Reading a nanobody interface with an LprI-like domain

The target was a lysozyme inhibitor LprI-like N-terminal domain-containing protein from Neisseriaceae, and the starting design was a 115-residue nanobody. All structures were computed, as was every judgment of whether a change strengthened, weakened or preserved binding; nothing was measured.

Target sequence: MQKKIYFLLLFISVNSFAGPGISNDEQLQQLEARYNQTKLQMNRIYHRMQRGMPANEFQWFSTVQRKWIDYRNANCRYYGRSATGQIECLENMNVTRIKEMQEILRNYQ

Starting nanobody: EVQLVESGGGLVQAGESLRLSCAASGSISDIILWGWYRQPPGKQREGVAAITSLGYTDYAESVKGRFAISKANAKNTVYLQMNSLRPEDTAVYYCKVFDTDGSYWGQGTQVTVSS

Modelled complex:
């Protein structure tokens, strides 16, 4: 209840993100770096799965992962009014996916 | 993978205009942000203008009202229209693309504005 009330109050301004972030280039660079770290983490777990899963099951996972990446990219385009919003979406989806990938791999350990 | 080719720089007098172009090769569907940056002589590189995947624009305060960024999606090209140029706009101008795979930079094009 309280979280929803605070969330609604924070969206009073129409221009909370006025642009793509060039006026806040340092913030944009930090977001880019955070997103790139989630890509590295996802790549590491992906390769652990490749080594730890039977080849045919990993081949199927690889197919699913390609489809998931396409979905992530399409989904985060809804936030493409600002670069910061779109990057935050990509980062958050990667964090969640990394947890899912770790759980899948645990079934083979 | 994205490759960027910049053009349109040159020497002009104060008050004149230039139009920079940056042609991107590769998949444009993954592009998050197109940006123009510049590096003045002896200074750090700074942001100038950007346009998002949905076409929203942002500008450095020093160029607002004088510069306009646009894109031609069918040509995978972004432009920087630079009007009312001043000597302080003298810099190497770089095109940047940030997509879901990383950042890519053009080679830079020199813009020199004489008084």
């Amino acid at each position: 209840m309280q979280k929803k009330i605070y969330f609604l109050l924070l969206f009073i301004s129409v221009n909370s993100f006025a642009g793509p972030g060039i006026s806040n280039d340092e913030q944009l660079q930090q977001l880019e770096a955070r997103y790139n770290q989630t890509k590295l983490q996802m790549n590491r777990i992906y390769h652990r799965m490749q080594r730890g899963m039977p080849a045919n099951e990993f081949q199927w996972f690889s197919t699913v992962q390609r489809k998931w990446i396409d979905y992530r990219n399409a989904n985060c385009r809804y936030y493409g009014r600002s670069a910061t919003g779109q990057i935050e979406c990509l980062e958050n989806m990667n964090v969640t996916r990394i947890k899912e990938m770790q759980e899948i791999l645990r079934n083979y350990q | 993978e994205v490759q960027l080719v910049e053009s349109g720089g040159g020497l002009v007098q104060a008050g004149e205009s230039l139009r920079l172009s940056c042609a991107a090769s590769g998949s444009i569907s993954d592009i998050i942000l197109w940006g123009w940056y510049r590096q003045p002589p002896g200074k750090q590189r700074e942001g100038v203008a950007a346009i998002t995947s949905l076409g929203y624009t942002d500008y450095a305060e020093s160029v607002k009202g004088r510069f306009a960024i646009s894109k031609a999606n069918a040509k995978n090209t972004v432009y920087l229209q630079m009007n009312s140029l001043r000597p302080e706009d003298t810099a190497v101008y770089y095109c940047k693309v940030f997509d879901t795979d990383g950042s890519y930079w053009g080679q830079g094009t020199q813009v020199t504005v004489s008084s």

Numbering runs sequentially along each chain, without an antibody scheme. The nanobody's CDR1 lay against target A83, Q86, I87 and L90. Its CDR2 reached the target loops around I22 and R81, CDR3 met helical residues including E32, Y35 and K39, and framework Y37 hydrogen-bonded to target D25. Each round made replacements in the baseline, the best design so far. Replaced residues always belong to the binder, and the partners they touch to the target.

Round 1 made Y59E/F98D. In CDR2, Y59 had grazed target I22, while F98 in CDR3 had rested against E32, Y35 and I87. Scoring suggested far poorer binding, and the variant could not be placed reliably. Aspartate probably suited position 98 badly, removing a ring and putting negative charge near target E32, though Y59E may have contributed.

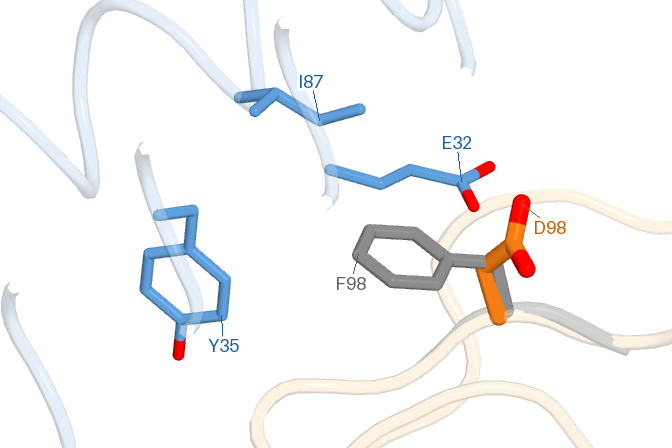
F98D laid onto the earlier pose by target E32, Y35 and I87, with the old side chain gray, the new one orange and target residues blue. The close-ups each come from a single predicted structure, whose polar contacts are dashed; the text goes by what most predictions agree on, which may be fewer bonds.

Round 2 made Y56L/D58G in CDR2. Y56 had leaned on and hydrogen-bonded to target R81, and D58 had touched G19 and P20 and bonded to I22 and S23. The predicted verdict was neutral for binding. L56 lay against P20 and R81, while G58 hardly reached I22. The lost hydrogen bonds were apparently dispensable, or offset by small adjustments elsewhere.

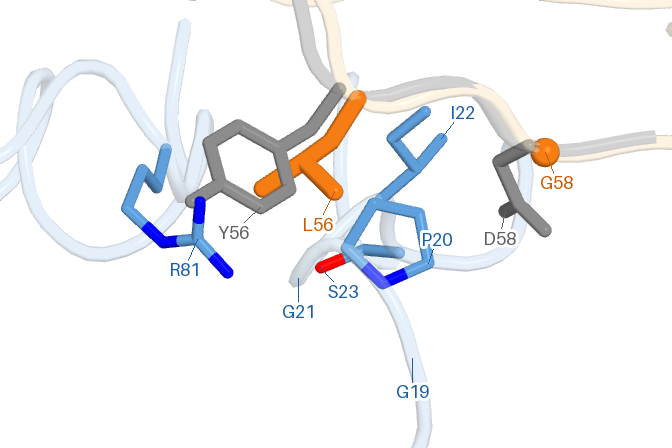
Y56L and D58G with target P20, I22, S23 and R81.

Round 3 made L33D/Y56Q. L33 in CDR1 had touched target P20 and A83, and Y56 had engaged R81. The pair was expected to weaken binding greatly, and no dependable pose emerged. Since position 56 had just tolerated leucine, the likelier cause was the charge at 33, on a nonpolar patch.

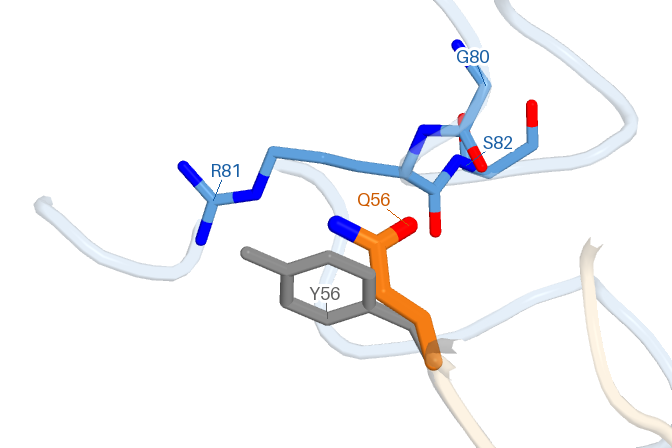
Y56Q laid onto the earlier pose near target G80, R81 and S82.

Round 4 made L33Y/T52S. L33 again started against target P20 and A83, while T52 in CDR2 had touched P20, R81 and S82 and bonded to the G80 backbone. Scoring suggested better binding, and this variant became the baseline. Y33 covered A83 and I87 and hydrogen-bonded to E32, while S52 bonded to the R81 backbone and kept touching S82. Tyrosine plausibly helped by pairing a nonpolar ring with a polar tip, although the replacements were not tested separately.

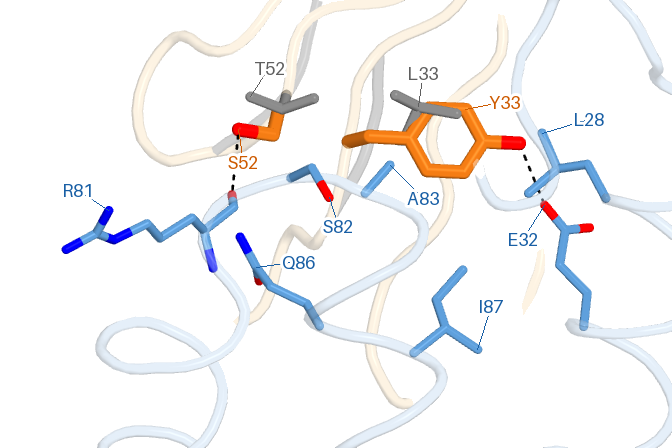
L33Y and T52S with target E32, R81, S82, A83 and I87.

Round 5 made I32M/F98L. Binder I32 in CDR1 had sat against target Q86, I87 and L90, and F98 against E32, Y35 and I87. The computed verdict was destabilizing for binding. M32 lost I87, and L98 kept only I87. Both side chains remained hydrophobic, so their shape probably mattered as well.

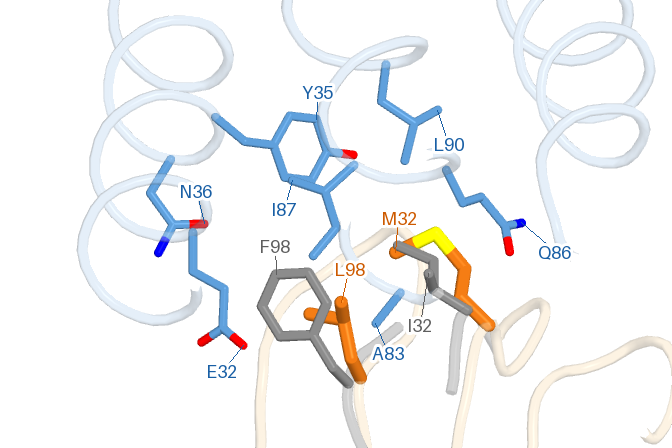
I32M and F98L with target E32, Y35, Q86, I87 and L90.

Round 6 made Y33K/S103N. Y33 had linked target E32 with A83 and I87, whereas S103 in CDR3 had only brushed E32. This was expected to weaken binding severely, and the model found no trustworthy placement. Lysine might in principle pair with E32, but it probably made a poor substitute for the ring over the nonpolar residues.

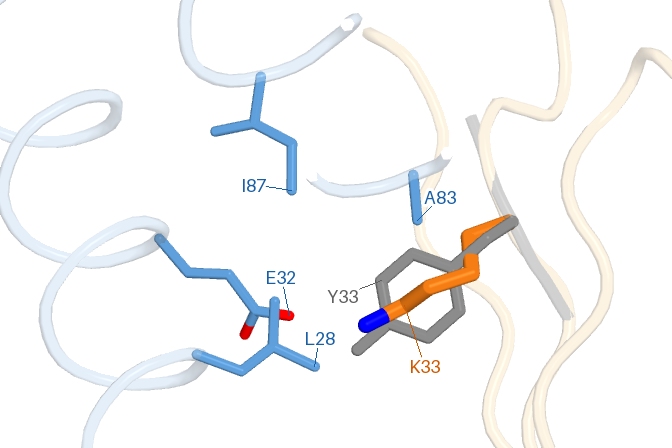
Y33K laid onto the earlier pose near target L28, E32, A83 and I87.

Round 7 made I32Y/D101P. I32 had contacted target Q86, I87 and L90, and D101 in CDR3 had bonded to K39 through its own backbone. Scoring suggested much poorer binding. Y32 left I87, reached C76 and R77, and bonded to the N73 backbone, while P101 kept the K39 bond. The new contacts did not explain the loss; the ring may have been too bulky, or proline may have strained the loop.

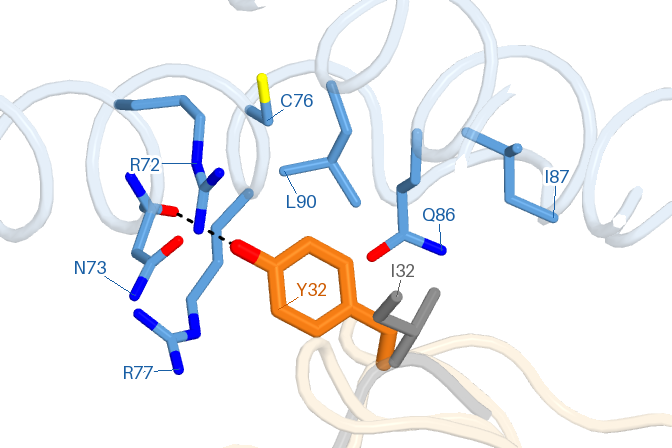
I32Y with target N73, C76, R77, Q86, I87 and L90.

Round 8 made L54K/D58S in CDR2. L54 had rested on target R77 and R81, and D58 had touched I22 and bonded to its backbone. The modelled effect on binding was neutral. K54 lay along G80 and R81, bonding backbone to backbone with G80, and S58 preserved the I22 bond. A small hydroxyl evidently could stand in for the acid.

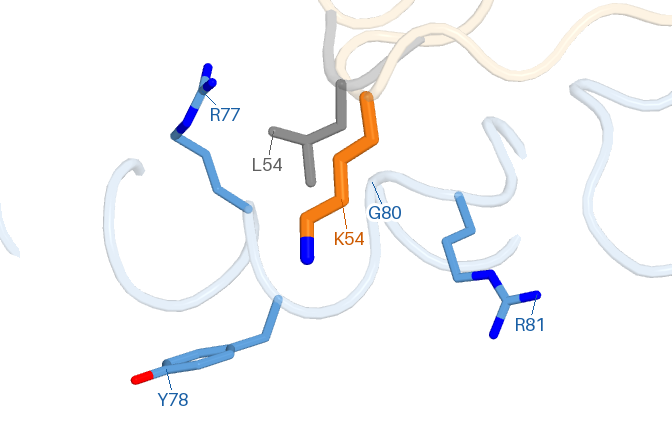
L54K with target R77, Y78, G80 and R81.

Round 9 made D101Y/G102E in CDR3. The D101 backbone had bonded to target K39, which G102 scarcely touched. The pair was expected to leave binding as it was. The pose shifted, but Y101 kept the backbone bond and E102 remained marginal. A main-chain contact probably asks little of the side chain.

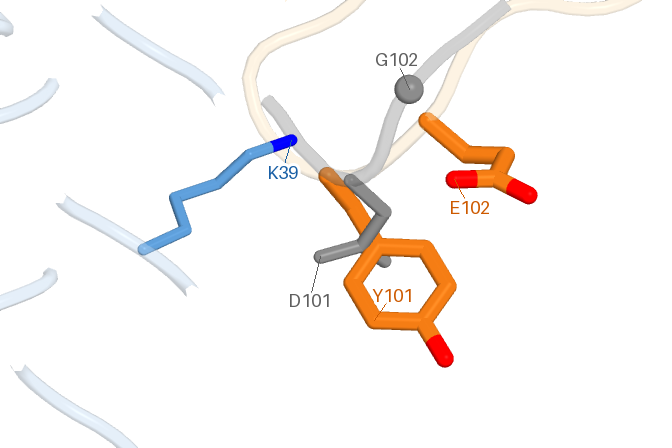
D101Y and G102E with target K39.

Round 10 made D30G/Y56H. D30 in CDR1 had lightly touched target N73 and R77, and Y56 had lain against R81 and S82. Scoring suggested essentially unchanged binding. G30 had no lasting contact, and H56 retained R81. Neither original side chain seemed essential.

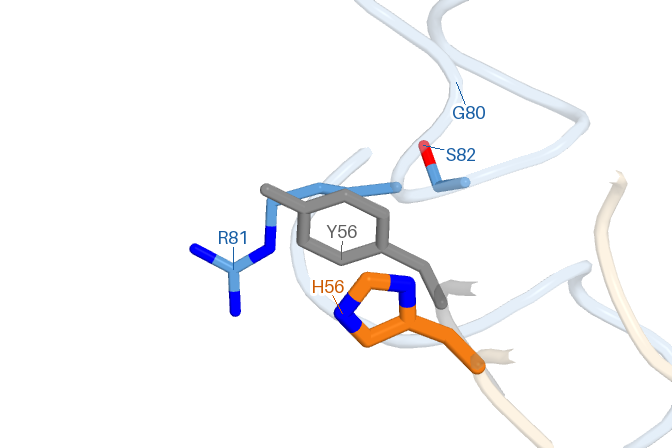
Y56H with target G80, R81 and S82.

Round 11 made A50V/K96E. A50 in CDR2 had touched target I22, and K96 in CDR3 had formed a salt bridge with E32. The predicted verdict was strongly destabilizing. The nanobody took a different pose, with E96 paired to R66 and V50 lacking a steady partner. Repulsion from target E32 was a likely cause, though valine may also have crowded the original site.

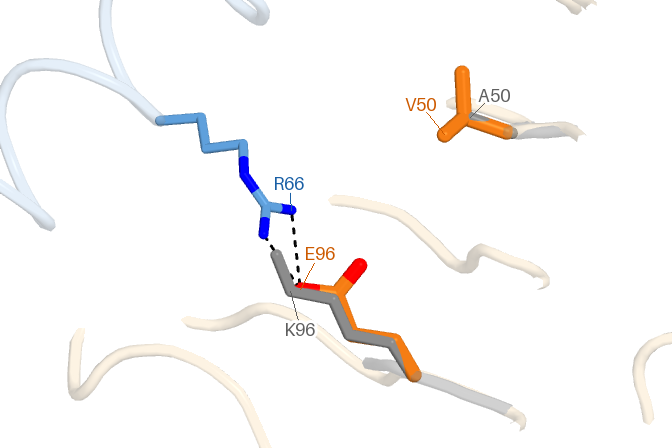
K96E and A50V with target R66, the old binder laid onto the new pose.

Round 12 made L54V/Y56R. L54 had contacted target R77 and R81, and Y56 had contacted R81 and S82. Binding was expected to stay about the same. V54 kept only R81, and R56 bonded to the R81 backbone while bringing like charges close. That bond may have offset the repulsion.

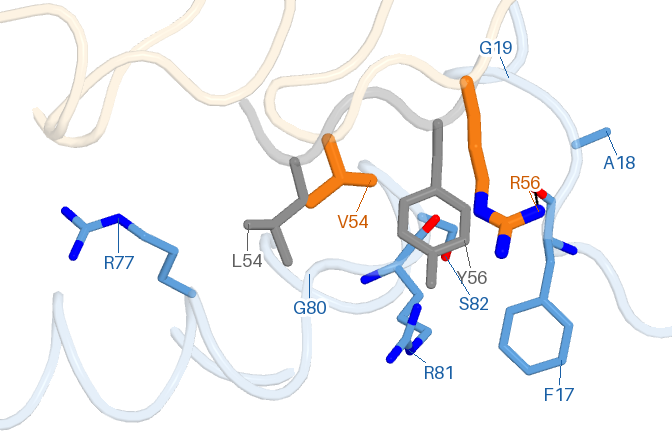
L54V and Y56R with target R77, G80, R81 and S82.

Round 13 made L54R/F98Y. L54 had lain on target R77 and R81, and F98 on E32, Y35 and I87. Scoring suggested better binding, and both replacements entered the baseline. R54 kept those neighbors and added hydrogen bonds to the R77 and Y78 backbones, despite the nearby charge of R81. Y98 retained E32 and I87. Arginine's reach toward backbone carbonyls or the more polar ring could each have helped.

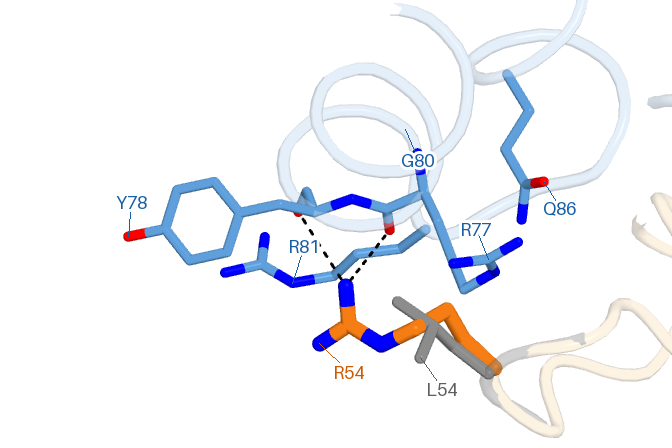
L54R with target R77, Y78, G80 and R81.

Round 14 made I31P/R54M. I31 in CDR1 had just grazed target Q86, while R54 had bonded to the R77 and Y78 backbones. The computed verdict was neutral for binding. P31 stayed peripheral, and M54 lay against Y78, G80 and R81, with a backbone bond to G80. Arginine's bonds thus seemed replaceable, cautioning against crediting them alone for the previous gain.

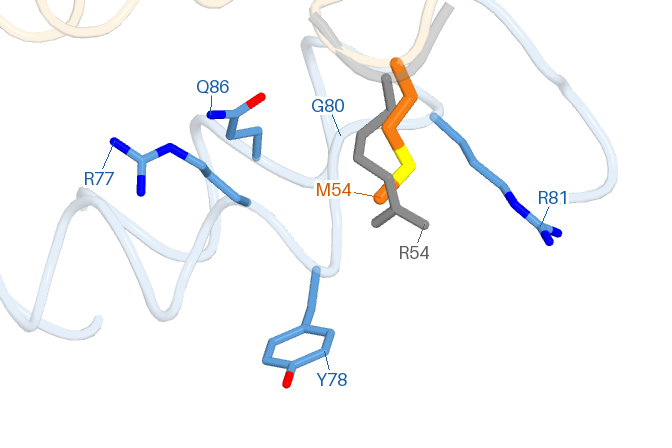
R54M with target R77, Y78, G80 and R81.

Round 15 made S52R/Y56F. S52 had bonded to the target's R81 backbone and touched S82, and Y56 had leaned on R81. The pair was expected to weaken binding sharply. R52 kept the bond and spread across R81, S82 and A83, and F56 stayed on R81, but binder R54 lost its R77 bond and R81 contact. Given the tolerance at 56, a large cation at 52 probably disturbed the fit.

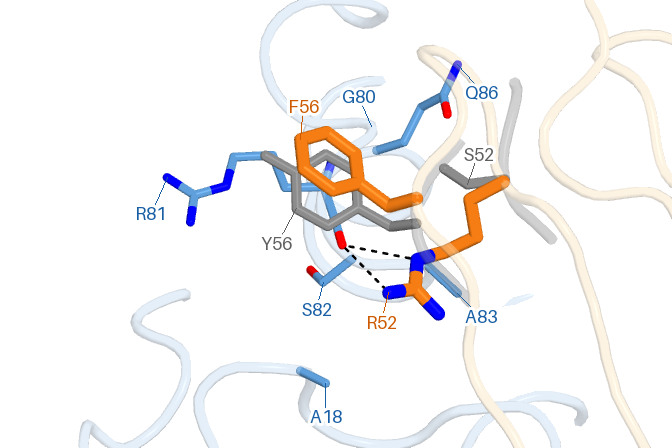
S52R and Y56F with target G80, R81, S82 and A83.

Round 16 made Y33R/G102I. In this baseline Y33 had touched target L28 and A83 and bonded to E32, while G102 had skimmed K39. Scoring suggested far poorer binding. R33 kept L28 and formed a salt bridge with E32 but lost A83, and I102 remained marginal. As with lysine, a complementary charge seemed unable to replace the ring, though isoleucine could have shared the blame.

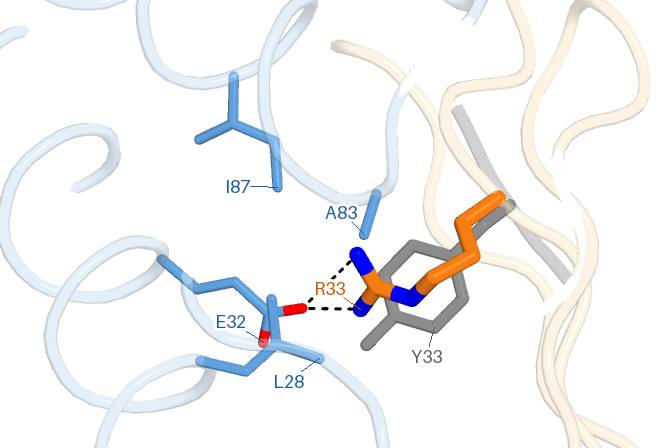
Y33R with target L28, E32, A83 and I87.

Round 17 made I31V/Y33L. I31 had made little contact with target Q86, and Y33 had engaged L28, A83 and E32. The modelled verdict was strongly destabilizing for binding. V31 stayed peripheral, L33 kept only A83, and binder Y37 lost its hold on D25. Because position 31 had tolerated proline, losing tyrosine was the more probable cause.

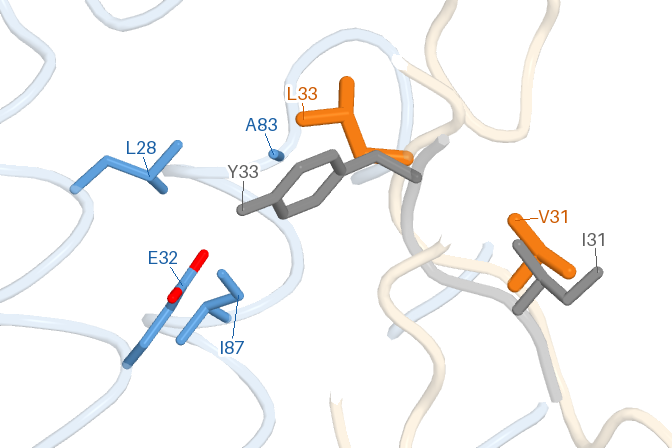
I31V and Y33L with target L28, E32, A83 and I87.

Round 18 made D30E/Y56T. Here D30 had hydrogen-bonded to target N73 and formed a salt bridge with R77, and Y56 had rested on R81. The pair was expected to preserve binding. E30 kept the salt bridge and still touched N73, while T56 bonded to the R81 backbone and met S82. Both seemed to be even exchanges.

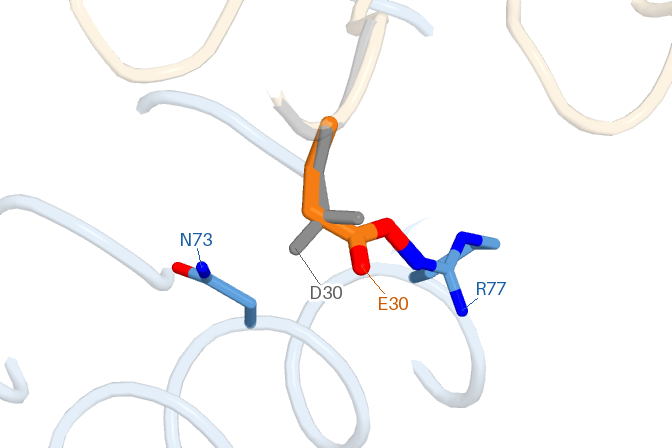
D30E with target N73 and R77.

The best design overall came from round 13 and carried L33Y/T52S/L54R/F98Y. Its predicted binding was far better than that of the start, and its interface was modelled with confidence.

Final nanobody: EVQLVESGGGLVQAGESLRLSCAASGSISDIIYWGWYRQPPGKQREGVAAISSRGYTDYAESVKGRFAISKANAKNTVYLQMNSLRPEDTAVYYCKVYDTDGSYWGQGTQVTVSS

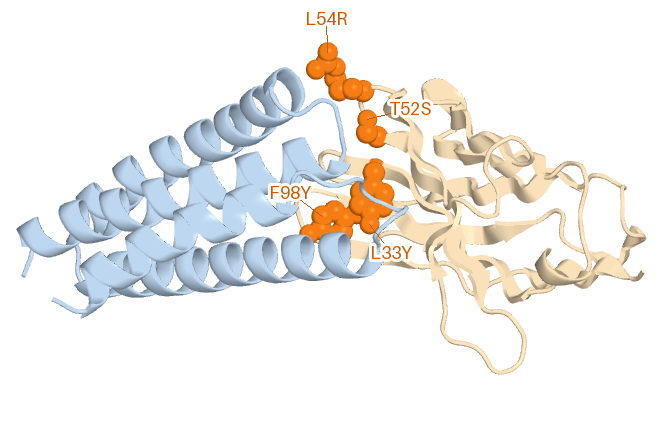
The whole final complex, with the target pale blue, the binder pale orange and side chains that differ from the start as orange spheres.

Since replacements came in pairs, the lessons for single positions remain inferences. The predictions favored a binder that covered the target's nonpolar L28, A83, I87 and L90 while satisfying neighboring E32. That meant tyrosine at binder position 33, with a ring for packing and a hydroxyl for E32, together with isoleucine at 32, an aromatic ring at 98 and lysine at 96. Against the target's R81 loop, they favored a small hydroxyl side chain at 52. Position 54 accepted varied chemistry, with arginine or methionine in the strongest predicted designs, and positions 30, 56, 58 and 101 also left room for choice.

The predictions argued against charge or leucine at 33, acids at 96 or 98, a bulky cation at 52, and methionine or tyrosine at 32. Additional contacts, even a new salt bridge, did not ensure better predicted binding when the fit of these central side chains was lost.